Changes to a minibinder against a Microthlaspi erraticum protein

The target is a reverse transcriptase zinc-binding domain-containing protein, or possibly one domain of it: MKDIAKDPNNKLWVEYNFMGEAYGSGSVKLSSYLGPLVREHVPVTLSSWTKLSESLKIVLWKSVQARFELDEDYQWKSILQQLGCLWRSSKSRLVTQILKE

The 66-residue binder starts as: QDRIIAEYGDDIAVLQDDDGNYYLYFKDEDGNYVDPYPLIFDGKPVTEKQAKKVAKAFKELEKENQ

Computed backbone of the complex, before any changes:
Amino acid sequence: MKDIAKDPNNKLWVEYNFMGEAYGSGSVKLSSYLGPLVREHVPVTLSSWTKLSESLKIVLWKSVQARFELDEDYQWKSILQQLGCLWRSSKSRLVTQILKE
Amino acid sequence: QDRIIAEYGDDIAVLQDDDGNYYLYFKDEDGNYVDPYPLIFDGKPVTEKQAKKVAKAFKELEKENQ
Repeated sequence: MKDIAKDPNNKLWVEYNFMGEAYGSGSVKLSSYLGPLVREHVPVTLSSWTKLSESLKIVLWKSVQARFELDEDYQWKSILQQLGCLWRSSKSRLVTQILKE
Repeated sequence: QDRIIAEYGDDIAVLQDDDGNYYLYFKDEDGNYVDPYPLIFDGKPVTEKQAKKVAKAFKELEKENQ
């Protein structure tokens, strides 16, 4: 379930405020895309987000750029930070799953 | 301050803080435990037994990814 088809001719627009934060309906769509993306590519057993390899960062960025009209460094930094938060949340989901059983 | 409760292989540990709360730790390539993950279930800190169950499960997942 890793290779979800993308539409390169129908990219979504995301608004950013003066603090470099995404907002509005585009931000919601971005967040909904980022969660499954990080779970697909980044193992929950990675020791720290700061240990994420450069090659995997490139894969993540290209995957985001395939769906969203994004090309600025500040946007990438914001998205990388958001992916880290979502990755840590996936650990929480797994802990809950383990302990329910 | 924090004490080691259990270790699984050489890279995963359960630690306990002074308040009795349990954390999951992974070692990085340099041998340092980084980015402690507080273990919470159903809005409450986990028990020692639950912490060990989680750590064992994460160790098993790590073996599957090798």

The site spans the target's loop from P43 to S48, the adjoining helical residues W49 and K51, and a largely helical stretch from W87 to E101. The binder meets it with two strands, nearby loops and a helix. All structures here are computed, so every binding effect is a prediction rather than a measurement. Each variant is compared with the parent sequence, the best design up to that point.

1. The changes are F to M at position 26, D to E at 35 and Y to H at 37. F26 lies against target T45 and S47, D35 meets target S48 and R88, and Y37 covers target R88, K91 and S92. The variant is predicted to bind more tightly and becomes the parent. M26 keeps the same partners, and H37 hydrogen-bonds to target S92. E35 retains the R88 salt bridge and adds hydrogen bonds to target S48 and the W49 backbone. Its longer reach may help, though the credit cannot be divided.

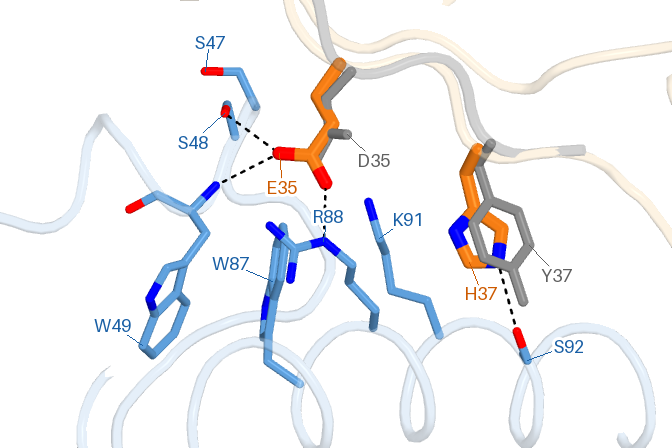
D to E at 35 and Y to H at 37 near target S48, W49, R88 and S92, with old side chains gray, new ones orange and target residues blue. Only one of the repeated predictions is pictured each time, with dashes for its possible hydrogen bonds; the text goes by what most predictions agree on, which may be fewer bonds.

2. D to N at position 28 alters a loop residue salt-bridged to target K51. Predicted binding is weaker. N28 still touches the lysine but is neutral, so losing the charge pair is the likely cost.

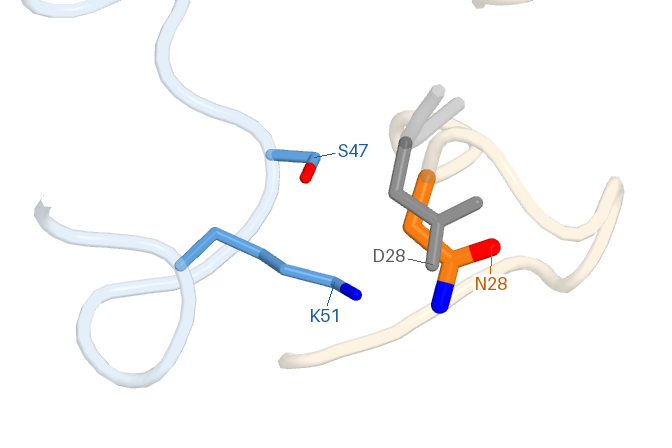
D to N at 28, beside target S47 and K51.

3. This variant combines E to D at position 35, F to S at 41 and V to L at 54. E35 bonds to target S48, W49 and R88, F41 rests on target T96, L99 and K100, and V54 on target V95 and L99. It is expected to be a much weaker binder. No reliable bound arrangement emerges, so the contacts cannot identify a cause.

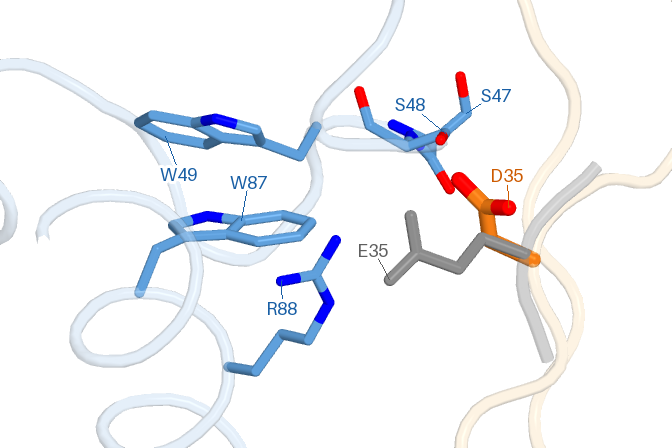
E to D at 35, overlaid on the parent's pose, near target S48, W49 and R88.

4. The binder helix takes K to E at position 53, L to F at 61 and E to D at 62. K53 meets target I98, L99 and the E101 backbone, L61 touches target L94, and E62 grazes target T45. The result is predicted to bind far worse. F61 and D62 gain contacts around target V44, while E53 loses the hydrogen bond and most of its packing. An acid near target E101 may be unfavorable, but that change is not isolated.

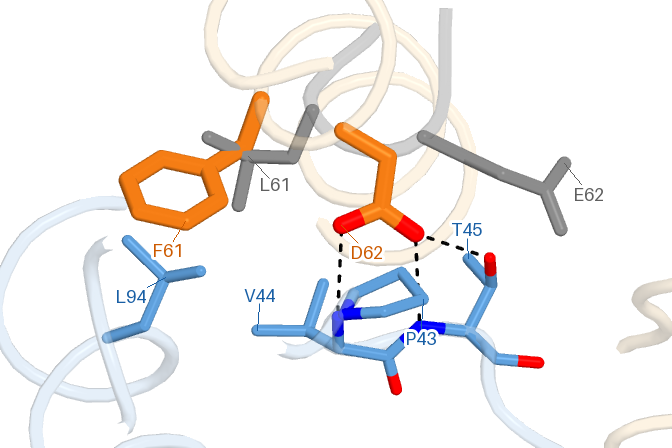
E to D at 62 and L to F at 61 near target P43, V44, T45 and L94, with the old binder overlaid on the new pose.

5. Next come L to I at position 61, E to Y at 62 and E to A at 64. L61 touches target L94, E62 skims target T45, and E64 has no lasting partner. Predicted to bind better, this variant becomes the parent. I61 and Y62 both settle against target T45, and fuller burial of that threonine may explain the gain. A64 remains out of contact.

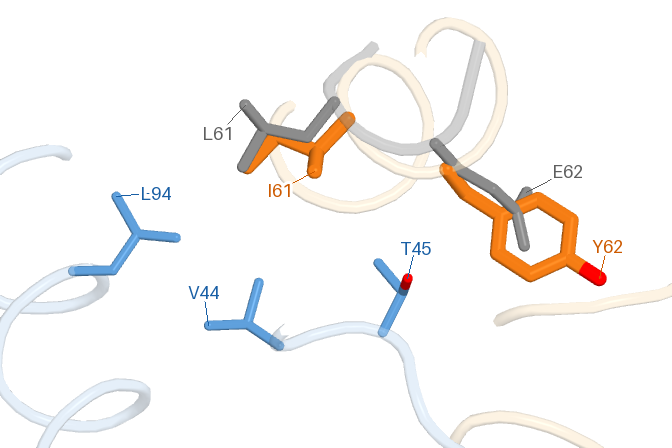
L to I at 61 and E to Y at 62, near target V44, T45 and L94.

6. The changes are F to H at position 41, A to E at 57 and N to Q at 65. F41 covers target T96, L99 and K100, A57 meets target I98, and N65 brushes target P43 and T45. Together they are predicted to be harmless, without improving on the parent. H41 loses target K100, E57 keeps I98, and Q65 hydrogen-bonds to T45. Small gains and losses may cancel.

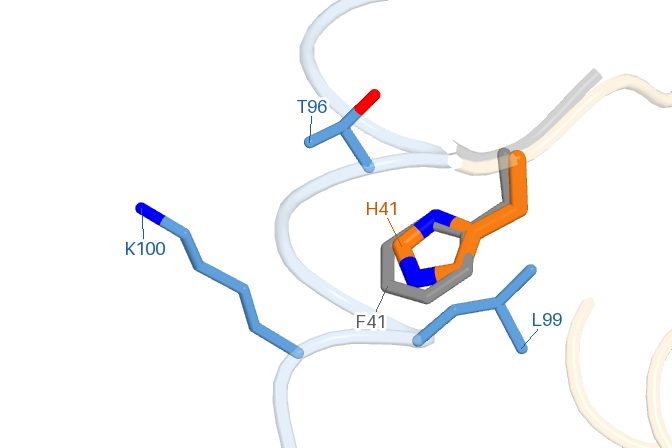
F to H at 41, beside target T96, L99 and K100.

7. I to Y at position 40 accompanies F to Y at 41 and F to I at 58. I40 grazes target V95 and T96, F41 covers target T96, L99 and K100, and F58 sits among target V44, L94, V95 and I98. The variant is predicted to bind much more weakly. Y40 makes little contact and Y41 keeps its partners, but I58 loses target V44 and V95, suggesting an underfilled hydrophobic patch.

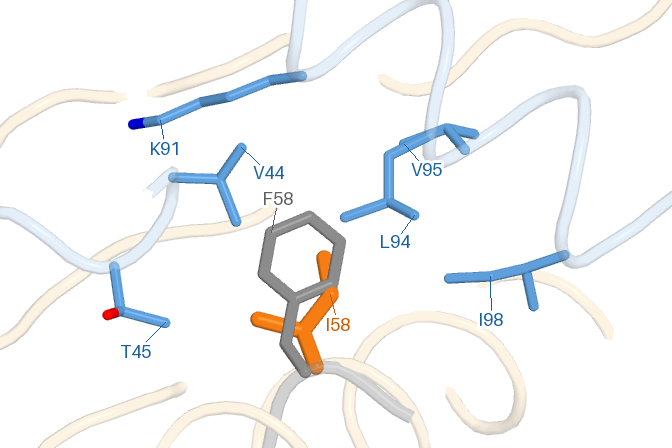
F to I at 58, among target V44, L94, V95 and I98.

8. F to M at position 58 alone replaces the ring lying among target V44, L94, V95 and I98. The change is predicted to be very harmful. Like isoleucine, methionine reaches only L94 and I98, and binder D28 again loses its salt bridge. Hydrophobicity seems insufficient without the ring's breadth.

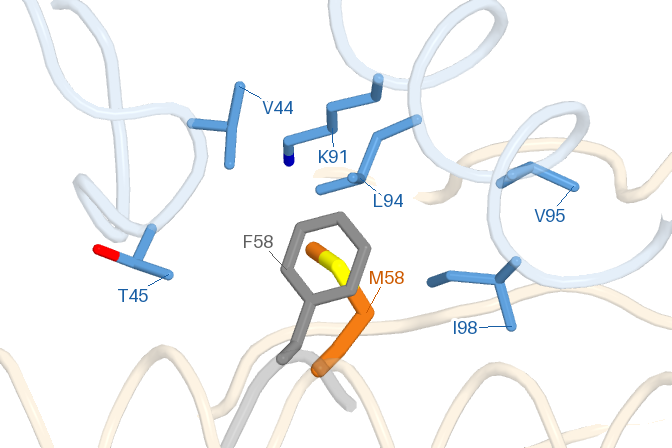
F to M at 58, among target V44, L94, V95 and I98.

9. The changes are H to Q at position 37, K to R at 53 and V to I at 54. H37 meets target R88, K91 and S92, K53 meets target I98, L99 and E101, and V54 touches target V95 and L99. A far weaker binder is expected. Q37 loses target R88 and binder V34 loses target S48, while R53 and I54 keep their partners. These modest differences do not explain so large a drop.

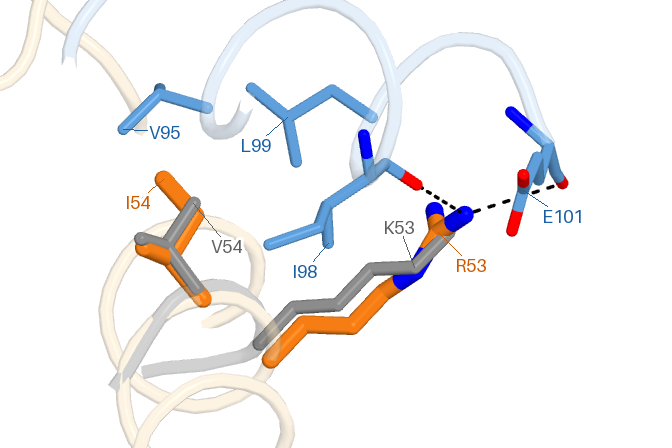
K to R at 53 and V to I at 54, near target V95, I98, L99 and E101.

10. K to S at position 27 replaces a loop residue that only brushes target S47. The variant is predicted to bind far worse. S27 has no lasting contact, and binder H37 slips off target R88. The contacts explain little; the lysine may support the binder's own loop.

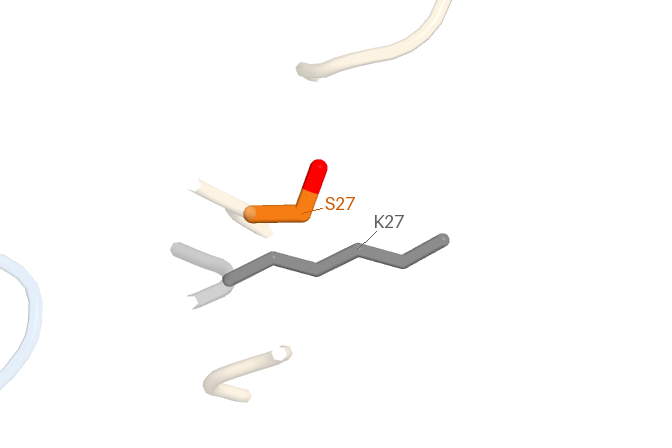
K to S at 27, with no target residue near enough to draw.

11. This variant has V to Q at position 34, H to T at 37 and Q to W at 50. V34 touches target S47 and S48, H37 meets target R88, K91 and S92, and Q50 lies on target L99. It is predicted to bind more weakly. W50 keeps target L99, but Q34 loses S47 and T37 retains only a hydrogen bond to K91. Reduced packing at either spot could be responsible.

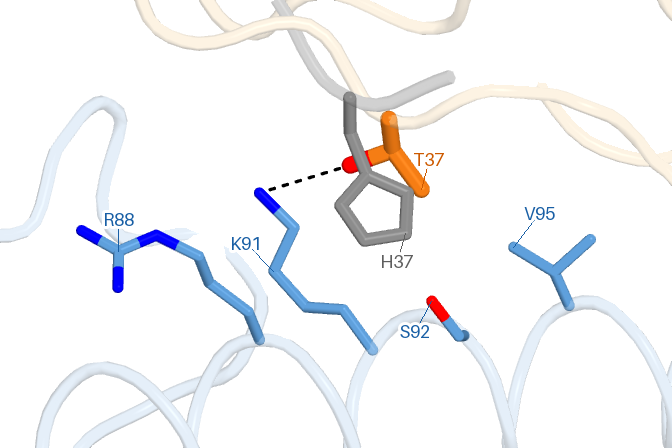
H to T at 37, near target R88, K91 and S92.

12. M to Y at position 26 joins E to D at 35 and A to E at 64. M26 touches target T45 and S47, E35 bonds to target S48, W49 and R88, and A64 has no partner. The set is predicted to be very harmful. Y26 loses target T45, D35 loses its hydrogen bonds and pairs with target K91 instead, and binder D28 releases target K51. Disruption along the target loop is a plausible cause.

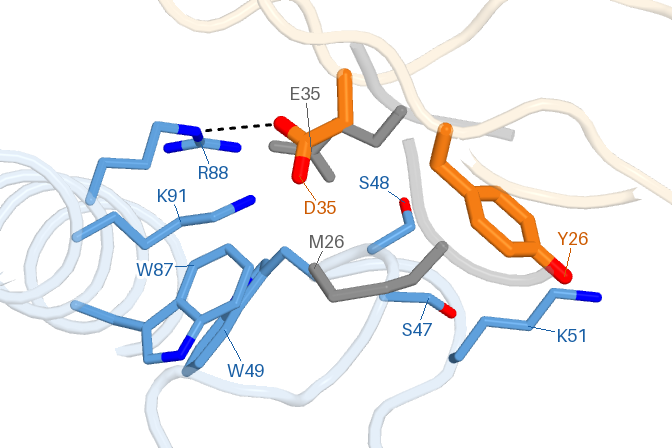
E to D at 35 and M to Y at 26, near target S47, S48, R88 and K91.

13. V to P at position 34 alters a loop residue resting on target S47 and S48. The change is predicted to be helpful, and this variant becomes the parent. P34 touches the same serines, so new contacts do not explain the gain. Proline may favor the loop's bound shape.

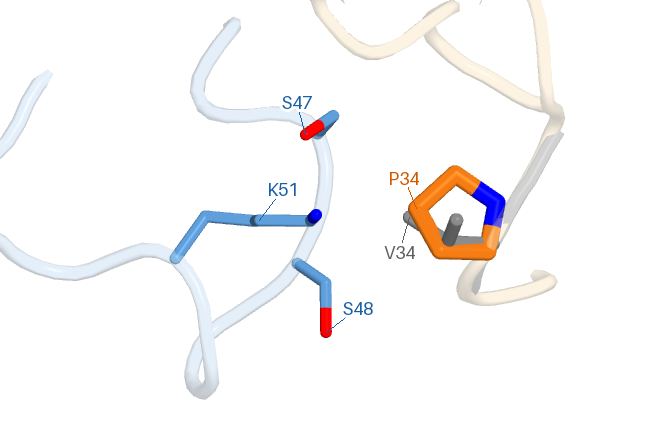
V to P at 34, beside target S47, S48 and K51.

14. The changes are P to G at position 34, F to M at 41 and K to A at 53. P34 touches target S47 and S48, F41 covers target T96, L99 and K100, and K53 meets target I98, L99 and E101. Predicted binding is about unchanged, and the parent stays. All three lose contacts, but binder E35 gains a backbone hydrogen bond with target S47 and packing on W87. That may compensate, and it suggests a rigid residue at 34 is not essential.

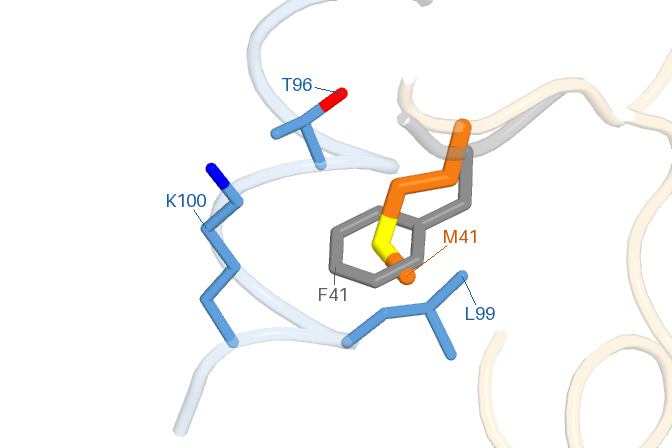
F to M at 41, beside target T96, L99 and K100.

15. F to H at position 41, the ring on target T96, L99 and K100, now comes alone. It is predicted to be harmless but no improvement, so F41 stays. H41 keeps T96 and L99, suggesting that the K100 contact matters little.

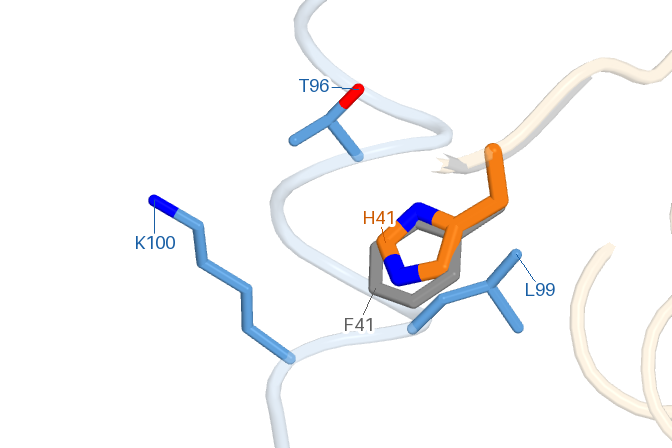
F to H at 41, near target T96, L99 and K100.

16. M to Y at position 26 alone replaces the side chain on target T45 and S47. The variant is predicted to bind much more weakly. Y26 keeps both partners, so the contacts give no clear reason. Its rigid ring and hydroxyl may fit poorly, and this change could account for much of variant 12's loss.

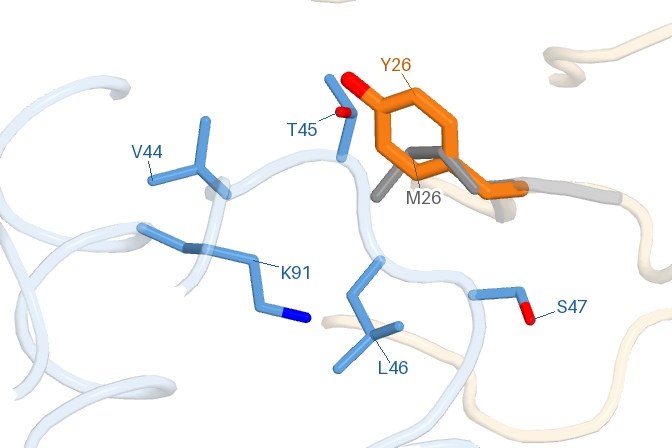
M to Y at 26, beside target T45, L46 and S47.

17. The changes are M to F at position 26, H to E at 37 and V to L at 54. M26 touches target T45 and S47, H37 meets target K91 and S92, and V54 lies on target V95 and L99. This is expected to be a far weaker binder. L54 adds target I98, but F26 loses S47, E37 leaves K91 and S92, and binder D28 loses its salt bridge. The interface seems to shift, with no single change clearly responsible.

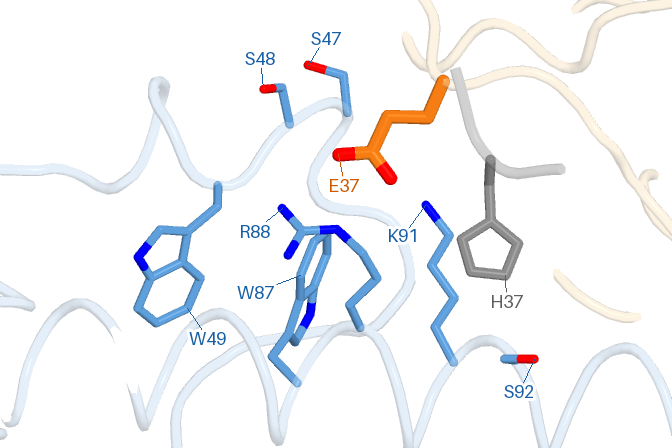
H to E at 37, near target W87, R88, K91 and S92.

The best design is variant 13, which also carries the changes from variants 1 and 5. It has a confidently modeled interface and is predicted to bind much more tightly than the start: QDRIIAEYGDDIAVLQDDDGNYYLYMKDEDGNYPEPHPLIFDGKPVTEKQAKKVAKAFKEIYKANQ

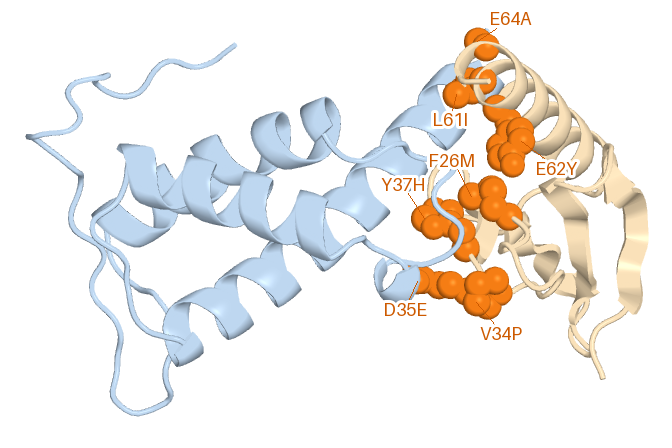
The final complex, with the target pale blue, the binder pale orange and side chains that differ from the start as orange spheres.

The predictions favor a hydrophobic center built on binder F58, spanning target V44, L94, V95 and I98, with L39, V54 and A57 alongside. Avoid methionine at 58, and treat isoleucine there with suspicion. Larger side chains at 54 appear only in much weaker predicted binders, though never alone.

Along the target loop, the predictions favor methionine over tyrosine at binder position 26, proline over valine at 34, and an acid at 28 for target K51. Keep binder K27 despite its scant contact. Binder E35 bridging target S48, W49 and R88, H37 bonding to target S92, and I61 and Y62 covering target T45 are favored as parts of combinations. The edge near target L99 and K100 looks more tolerant, accepting histidine at binder position 41 and, in one combination, methionine there with alanine at 53.